A protein surface of strands, loops and helix edges poses a mixed chemical problem: a binder must cover nonpolar groups while compensating any charges and backbone polar groups that it takes away from water. The target here was such a protein, the sulfur reduction protein DsrE from Sulfobacillus, and the binder was a nanobody. All structures and binding effects were computed with a model, and none was measured.

Target sequence: MAKLLVLIVSGPNDPAKVKAGLGFSIVSQQSEQVDDVKICFFADGVEVLAPGAIQPFESLIHKVQELGIFTMACQLHAEQKHLDDVIRKEQPTIDLHYVGEDLVKALTEGYQFVSF

Starting nanobody: QVQLVETGGGLVQPGGSLRLSCTASGFTVSSYLMTWYRQAPGKQRELVAVIRRIDGEKNYTDSVRGRFTISRDNTKNMVYLQMNSLKPEDTAVYYCNVNRRNSWGQGTQVTVSS

Structure prediction before any mutation:
């Protein structure tokens, strides 16, 4: 059975790629052919979670959370963009963390990576 | 297999306290963001509390802030919800969750009534 890590690297300026990544995560989580799905907002993708940018994606993010898809965001990139405090406050169920070791661990655990 | 078992619920008077426990198996609680949710009859399940993994930073919904405390014991692989100053509006089934495909346990009923 497949294990999937979806990297959202596109920011809010490319809403089609962000929506595709979130939508594919939702479809994959609901598939019996997929054992696990993780989402990581990475690089410019962390900007999606900011209060002024998140609105086009809110229904998809709500569905991701409703399905219990493990969702993390890179704390380093959020800090570099000065978004870490607001994301931590406004998105309490998104795991804001220094994700480098998590991504390496996912590779060693056999997760297939797809980026959007 | 991931399993989550909630215990510690019960009937309590307004102003009282309860401590809920979540026993986890099949994963390590310190490696994941852990949550408590609650669901009152006829209502949607709502977030109550969050504990983040490495630094243990905590967040709460506004209606419980200052009254409830989430914590964990990594050696026992458990998560707790200490509930103080309970109100009738806290009456619900309480669930812990790890946001994995092995969804929800049975939950534990908390009833706050005179």
């Amino acid at each position: 059975m497949a294990k999937l890590l979806v990297l959202i690297v596109s920011g809010p300026n490319d809403p089609a790629k962000v929506k595709a990544g979130l939508g594919f995560s939702i479809v994959s989580q609901q598939s019996e052919q997929v054992d696990d799905v993780k989402i990581c907002f990475f690089a410019d993708g962390v900007e999606v979670l900011a209060p002024g940018a998140i609105q086009p994606f809110e229904s998809l993010i709500h569905k991701v959370q409703e399905l219990g898809i493990f969702t993390m965001a890179c704390q380093l990139h959020a800090e570099q963009k000065h978004l870490d405090d607001v994301i931590r406050k406004e998105q309490p169920t998104i795991d804001l963390h220094y994700v480098g070791e998590d991504l390496v661990k996912a590779l060693t655990e056999g997760y297939q990576f797809v980026s959007f | 297999q991931v399993q989550l078992v909630e215990t510690g619920g019960g009937l309590v008077q307004p102003g009282g306290s309860l401590r809920l426990s979540c026993t986890a198996s099949g994963f390590t609680v310190s490696s994941y963001l852990m949550t408590w949710y609650r669901q009152a009859p006829g209502k949607q399940r709502e977030l109550v509390a969050v504990i983040r993994r490495i630094d243990g930073e905590k967040n709460y919904t506004d209606s419980v802030r200052g009254r409830f405390t989430i914590s964990r014991d990594n050696t026992k692989n458990m998560v707790y919800l200490q509930m103080n100053s309970l109100k009738p509006e806290d009456t619900a089934v309480y669930y812990c969750n790890v946001n994995r495909r092995n969804s929800w346990g049975q939950g534990t009923q908390v009833t706050v009534s005179s």

Residues are numbered sequentially along each chain, without an antibody numbering scheme. Each design added mutations to the incumbent, the best nanobody so far. Mutated residues always belong to the nanobody, and their contact partners to the target.

## Design 1

The first mutations were Leu33Phe/Arg101Gln. Leu33, in CDR1, rested on target Thr93 and Asp95, while Arg101, in CDR3, hydrogen-bonded to the backbone of target Gln29, Ser31 and Val34. Per the model, binding moved downward, and the starting nanobody remained the incumbent. The variant could not be placed reliably; either the bulkier ring or the loss of arginine's reach may have been responsible.

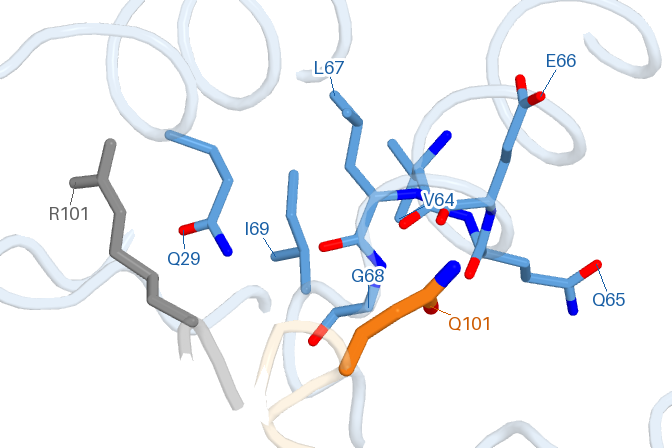
Arg101Gln is laid onto the earlier pose near target Gln29 and Val64 to Ile69, with the old side chain gray, the new one orange and target residues blue. In every panel, a dashed line is a polar contact in that particular model; the description keeps to bonds found in a majority of the models.

## Design 2

In Lys58Thr/Arg100Gly, the CDR2 lysine had no lasting contact, and the CDR3 arginine only grazed target Gly68. Grafting the pair onto the incumbent greatly improved its predicted grip, and both mutations were carried forward. Thr58 made no lasting contact either, while Gly100 lay lightly against target Gly68, Ile69 and Phe70. Elsewhere, nanobody Asn59 and Asn99 gained hydrogen bonds to the backbone of target Arg88 and Thr71, respectively. Shedding long, charged side chains may have let the loops settle closer.

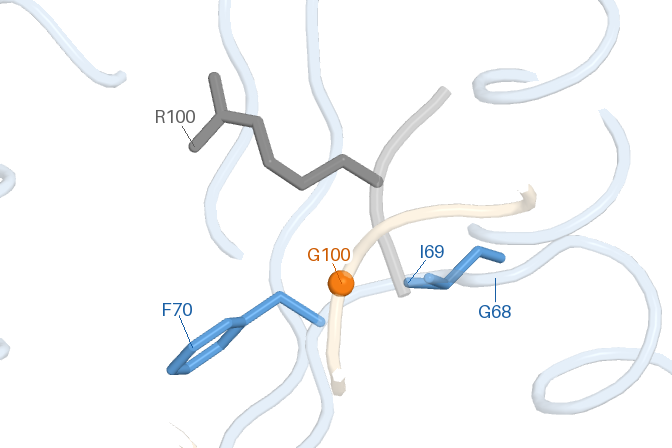
Arg100Gly is shown with target Gly68, Ile69 and Phe70.

## Design 3

Glu57Asp/Asn102Ser shortened a CDR2 residue salt-bridged to target Arg88 and a CDR3 residue resting on target Leu67. Introducing them was predicted to raise binding, and this design became the incumbent. Asp57 kept the bridge, Ser102 brushed target Gln29, Leu67 and Gly68, and nanobody Arg53 lost its packing against target Asp95. These contacts did not explain the gain.

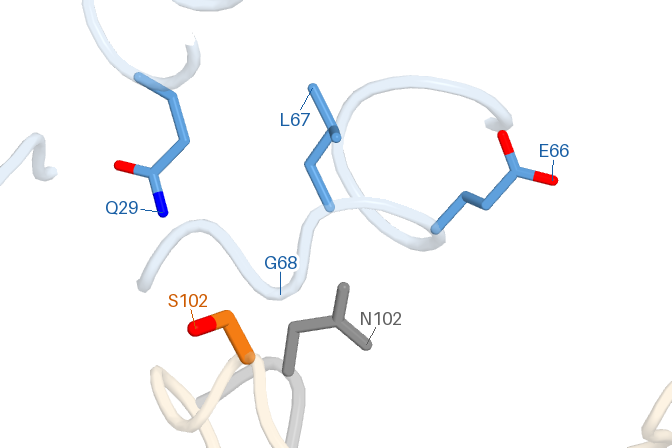
Asn102Ser is shown with target Gln29 and Glu66 to Gly68.

## Design 4

Thr35Phe/Gly100Leu enlarged two lightly engaged residues, Thr35 of CDR1 beside target Thr93 and Gly100 beside target Gly68 to Phe70. The pair was likely a major setback and was discarded. Phe35 found no stable partner, Leu100 merely skimmed target Lys38 and Phe70, and nanobody Arg52 lost its hydrogen bond to the backbone of target Pro92. The added bulk apparently disturbed the fit without burying useful surface.

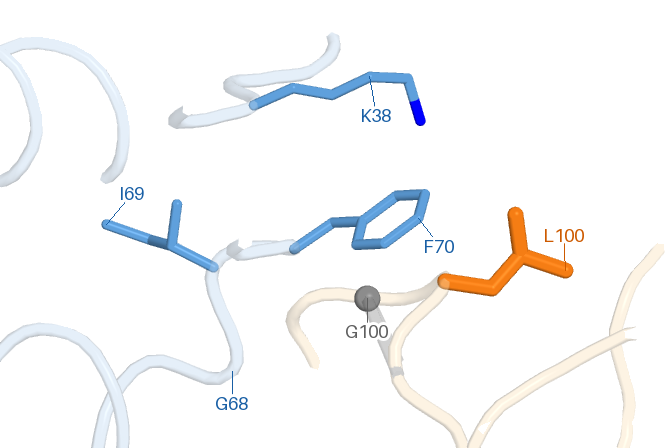
Gly100Leu is shown with target Lys38 and Gly68 to Phe70.

## Design 5

Asn99Gln/Ser102Ile altered CDR3, where Asn99 lay against target Phe70 and bonded to the Thr71 backbone, and Ser102 made glancing contacts around target Leu67. Introduced into the incumbent, the mutations produced a large predicted loss in binding and were dropped. No dependable pose emerged. Glutamine's extra methylene may have misplaced the amide, or isoleucine may have crowded the loop.

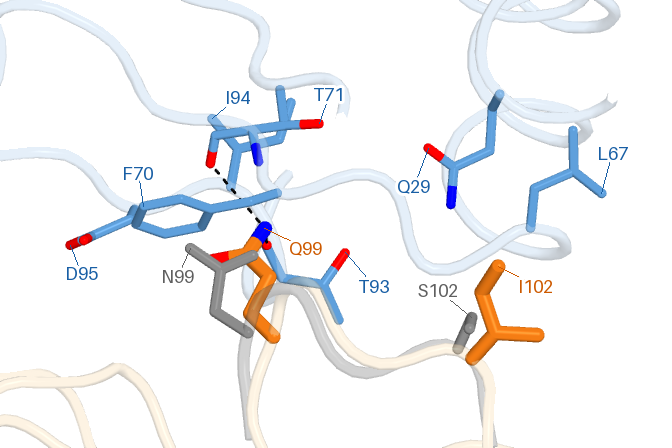
Asn99Gln/Ser102Ile is shown with target residues including Leu67, Phe70 and Thr71.

## Design 6

Leu33Gly/Gly100Phe removed the side chain covering target Thr93 and Asp95 and added a ring where glycine had skimmed target Gly68 to Phe70. Modelled binding moved sharply downward, so the incumbent stood. The pose was uncertain, but a cavity at position 33 and crowding at position 100 were both plausible causes.

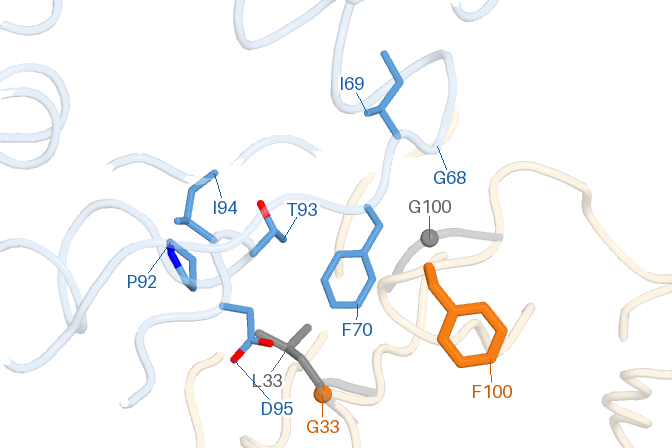
Leu33Gly/Gly100Phe is laid onto the earlier pose beside target Gly68 to Phe70 and Pro92 to Asp95.

## Design 7

Arg53Ser/Asn99Trp replaced the CDR2 arginine that lay against target His97 and formed salt bridges with target Asp95 and Asp102, along with the asparagine bonded to target Thr71. Grafting these in greatly loosened the predicted grip, and neither was kept. The model found no convincing arrangement. Serine could not supply the positive charge, and tryptophan was unlikely to mimic a compact amide.

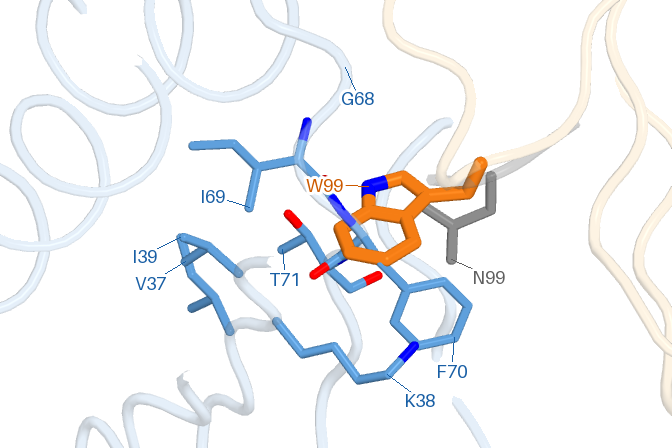
Asn99Trp is laid onto the earlier pose near target Val37 to Ile39 and Gly68 to Thr71.

## Design 8

Val50Leu/Arg53Ser combined the same arginine replacement with a longer side chain at CDR2 Val50, which sat against target Pro92. The combination was expected to lower binding severely and was set aside. Again the pose was unresolved. Leaving the target's aspartates unpaired was a likely cost, although leucine may also have fitted poorly.

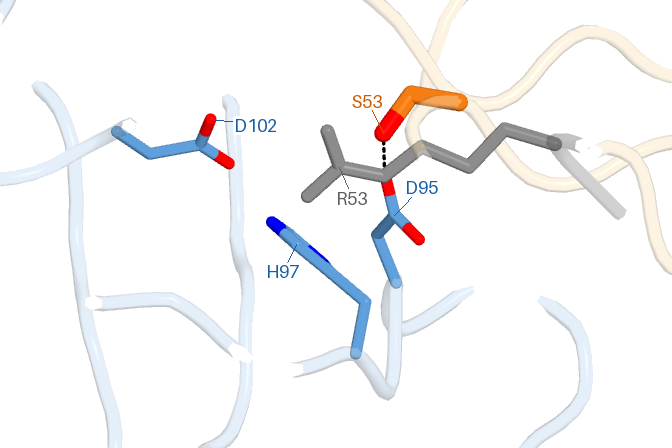
Arg53Ser is shown with target Asp95, His97 and Asp102.

## Design 9

Arg53Ala/Asn59Leu changed the partner of those aspartates and a CDR2 asparagine lying against target Pro92. This was likely a severe setback, with no trustworthy pose, and the incumbent stayed. Every replacement of Arg53 had now fared badly, which suggested that its charge mattered, though it was never mutated alone.

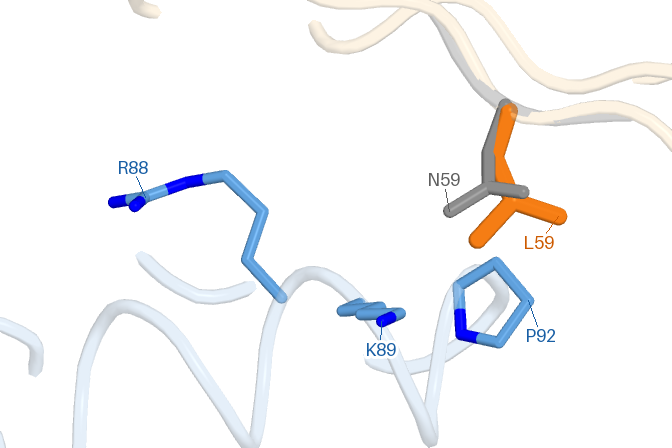
Asn59Leu is laid onto the earlier pose near target Arg88, Lys89 and Pro92.

## Design 10

Tyr32Phe/Arg101Ala trimmed a CDR1 ring resting on target Phe70 and an arginine that by now only grazed target Gly68. The mutations produced essentially no net change in computed binding and were not adopted. Phe32 and Ala101 kept the same contacts, suggesting that neither the hydroxyl nor the long cationic side chain contributed much.

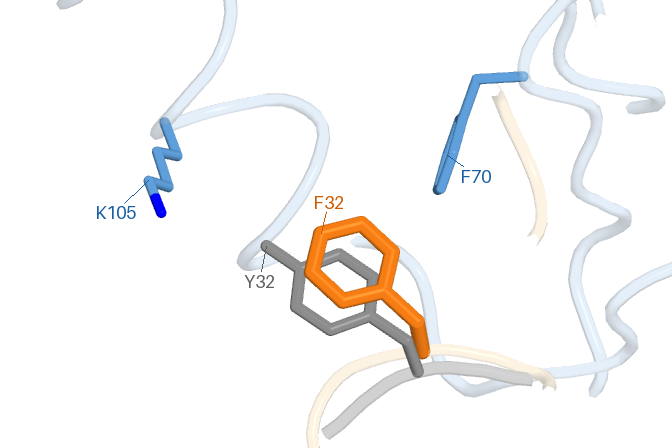
Tyr32Phe is shown with target Phe70 and Lys105.

## Design 11

Arg52Tyr/Asn99Gln replaced two residues that bonded to the target's backbone: Arg52 of CDR2 at Arg88, Pro92 and Ile94, and Asn99 at Thr71. Per the model, binding fell steeply, and the design was rejected. It had no reliable pose. Tyrosine probably could not match a guanidinium group's spread of hydrogen-bond donors, but Asn99Gln had also featured in an earlier loss.

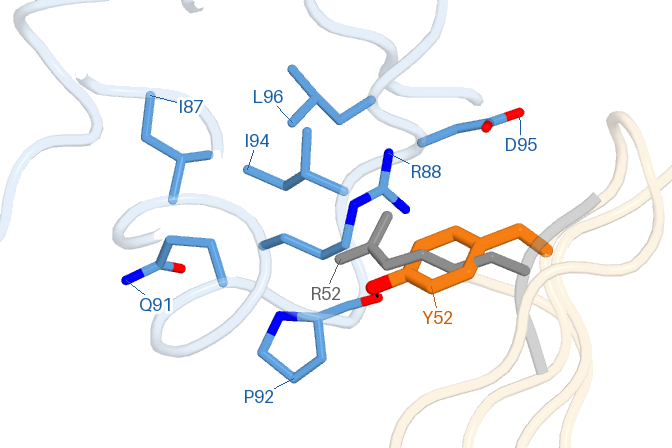
Arg52Tyr is shown with target residues including Arg88, Pro92 and Ile94.

## Design 12

Arg52Gly/Arg101Tyr removed the same backbone-binding arginine, which also lay close to the like charge of target Arg88, and put a ring in place of the arginine grazing target Gly68. The predicted grip loosened, and the incumbent was retained. Gly52 had no lasting contact, and nanobody Asn99 slipped off target Phe70. Nanobody Gly100 and Tyr101 gained main-chain hydrogen bonds with target Gly68, and nanobody Arg53 regained its packing against target Asp95. These gains, and any relief of charge repulsion, apparently fell short of the losses.

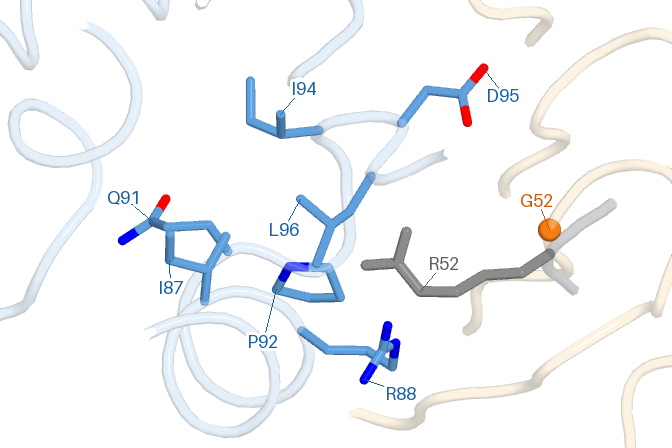
Arg52Gly is shown with target residues including Arg88, Pro92 and Ile94.

## Design 13

Thr35Ile/Val50Ile modestly enlarged the residues grazing target Thr93 and lying against target Pro92. Introducing them was predicted to lower binding markedly, and they were discarded. The isoleucines did pack against those partners, but nanobody framework Leu47 lost Thr93 and nanobody Asn59 lost Pro92. The larger side chains seemed to hold their neighbors off the loop.

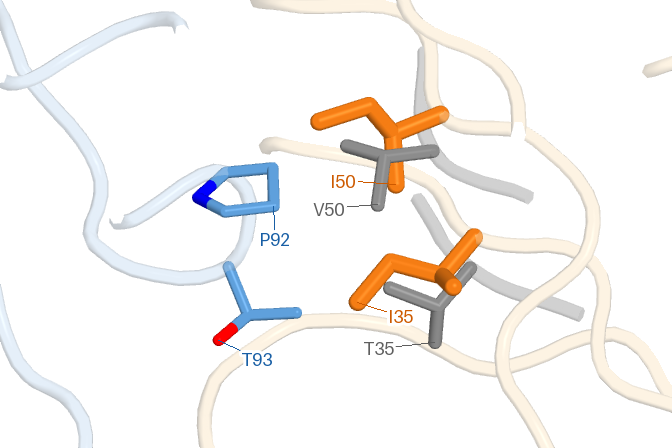
Thr35Ile/Val50Ile is shown with target Pro92 and Thr93.

## Design 14

Leu33Pro/Ser102Gly changed the leucine over target Thr93 and Asp95 and the serine brushing target Gln29, Leu67 and Gly68. The pair was likely a large setback and went no further. The model could not settle on a pose. Proline may have distorted CDR1 while giving up leucine's fit, and glycine may have loosened CDR3.

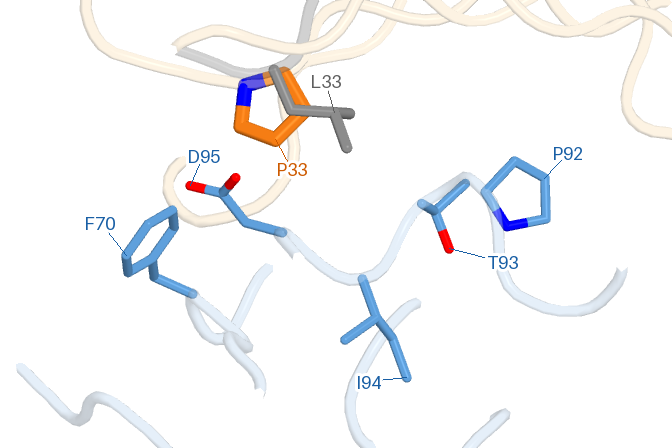
Leu33Pro is shown with target Phe70 and Pro92 to Asp95.

## Design 15

Ile54Gly/Arg101Asn replaced two marginal contacts, CDR2 Ile54 near target His97 and Arg101 near target Gly68. Introduced into the incumbent, the mutations produced a predicted gain in binding, and both were carried forward. Gly54 had no lasting partner, and Asn101 still only grazed Gly68. No new contact explained the gain, though glycine may have eased the CDR2 turn.

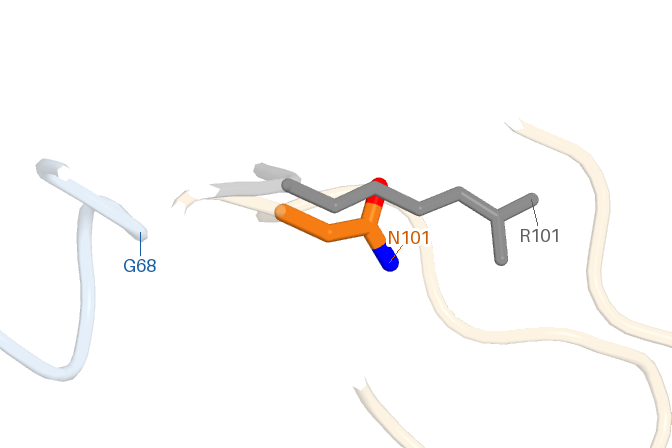
Arg101Asn is shown with target Gly68.

## Design 16

Asn59Ser/Asn99Ser shortened the asparagines at target Pro92 and at target Phe70 and Thr71. Computed binding moved far downward, leaving the incumbent in place. Ser59 only brushed target Arg88 and Pro92, and Ser99 kept Phe70 but lacked the bond to Thr71. Nanobody Arg52 also lost its bonds to target Pro92 and Ile94, suggesting that one or both asparagines had helped align the interface.

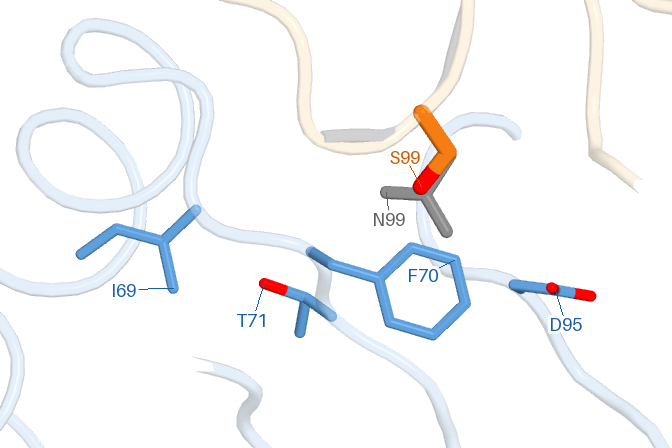
Asn99Ser is shown with target Ile69 to Thr71 and Asp95.

## Design 17

Val50Trp/Asp57Gln enlarged the valine against target Pro92 and neutralized the aspartate paired with target Arg88. Grafting them in greatly weakened the predicted grip, and they were rejected. No credible pose was found; crowding at the proline and loss of the salt bridge were both possible causes.

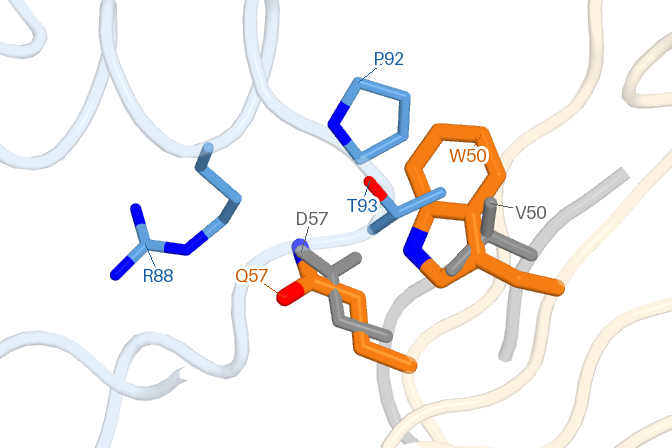
Val50Trp/Asp57Gln is shown with target Arg88, Pro92 and Thr93.

## What the predictions favored

The best nanobody overall was design 15, carrying Ile54Gly/Glu57Asp/Lys58Thr/Arg100Gly/Arg101Asn/Asn102Ser. It had a confidently modelled interface and was predicted to bind far better than the start.

Final nanobody: QVQLVETGGGLVQPGGSLRLSCTASGFTVSSYLMTWYRQAPGKQRELVAVIRRGDGDTNYTDSVRGRFTISRDNTKNMVYLQMNSLKPEDTAVYYCNVNGNSSWGQGTQVTVSS

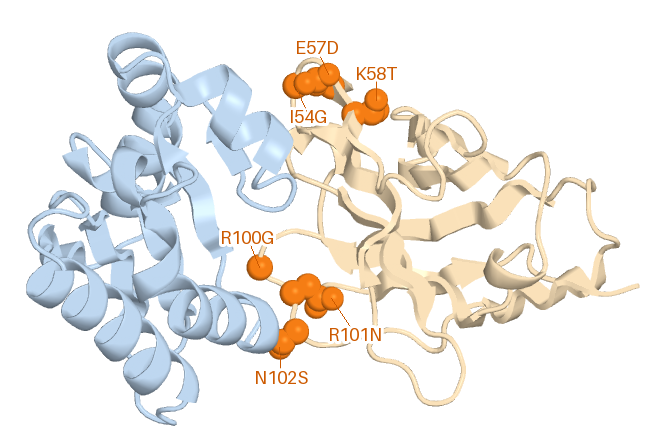
The final complex is shown with the target pale blue, the nanobody pale orange and side chains that differ from the start as orange spheres.

Because mutations came in pairs, preferences at single positions remained inferences. The predictions favored closely fitted side chains around the target's Pro92 and Thr93, supplied by nanobody Leu33, Leu47, Val50 and Asn59. They favored hydrogen-bond donors for the target's backbone: nanobody Arg52 for Arg88, Pro92 and Ile94, and the short amide of nanobody Asn99 for Thr71. Charges were matched by nanobody Arg53 against target Asp95 and Asp102, and by an acid at nanobody position 57 against target Arg88. An aromatic ring at nanobody position 32, tyrosine or phenylalanine, covered target Phe70.

At the margins, the favored designs had glycine at nanobody positions 54 and 100 and small polar residues at 58, 101 and 102. The changes to avoid, by these predictions, were added bulk at nanobody positions 35, 50 and 100, and replacement of its Leu33, Arg52, Arg53, Asn59 or Asn99.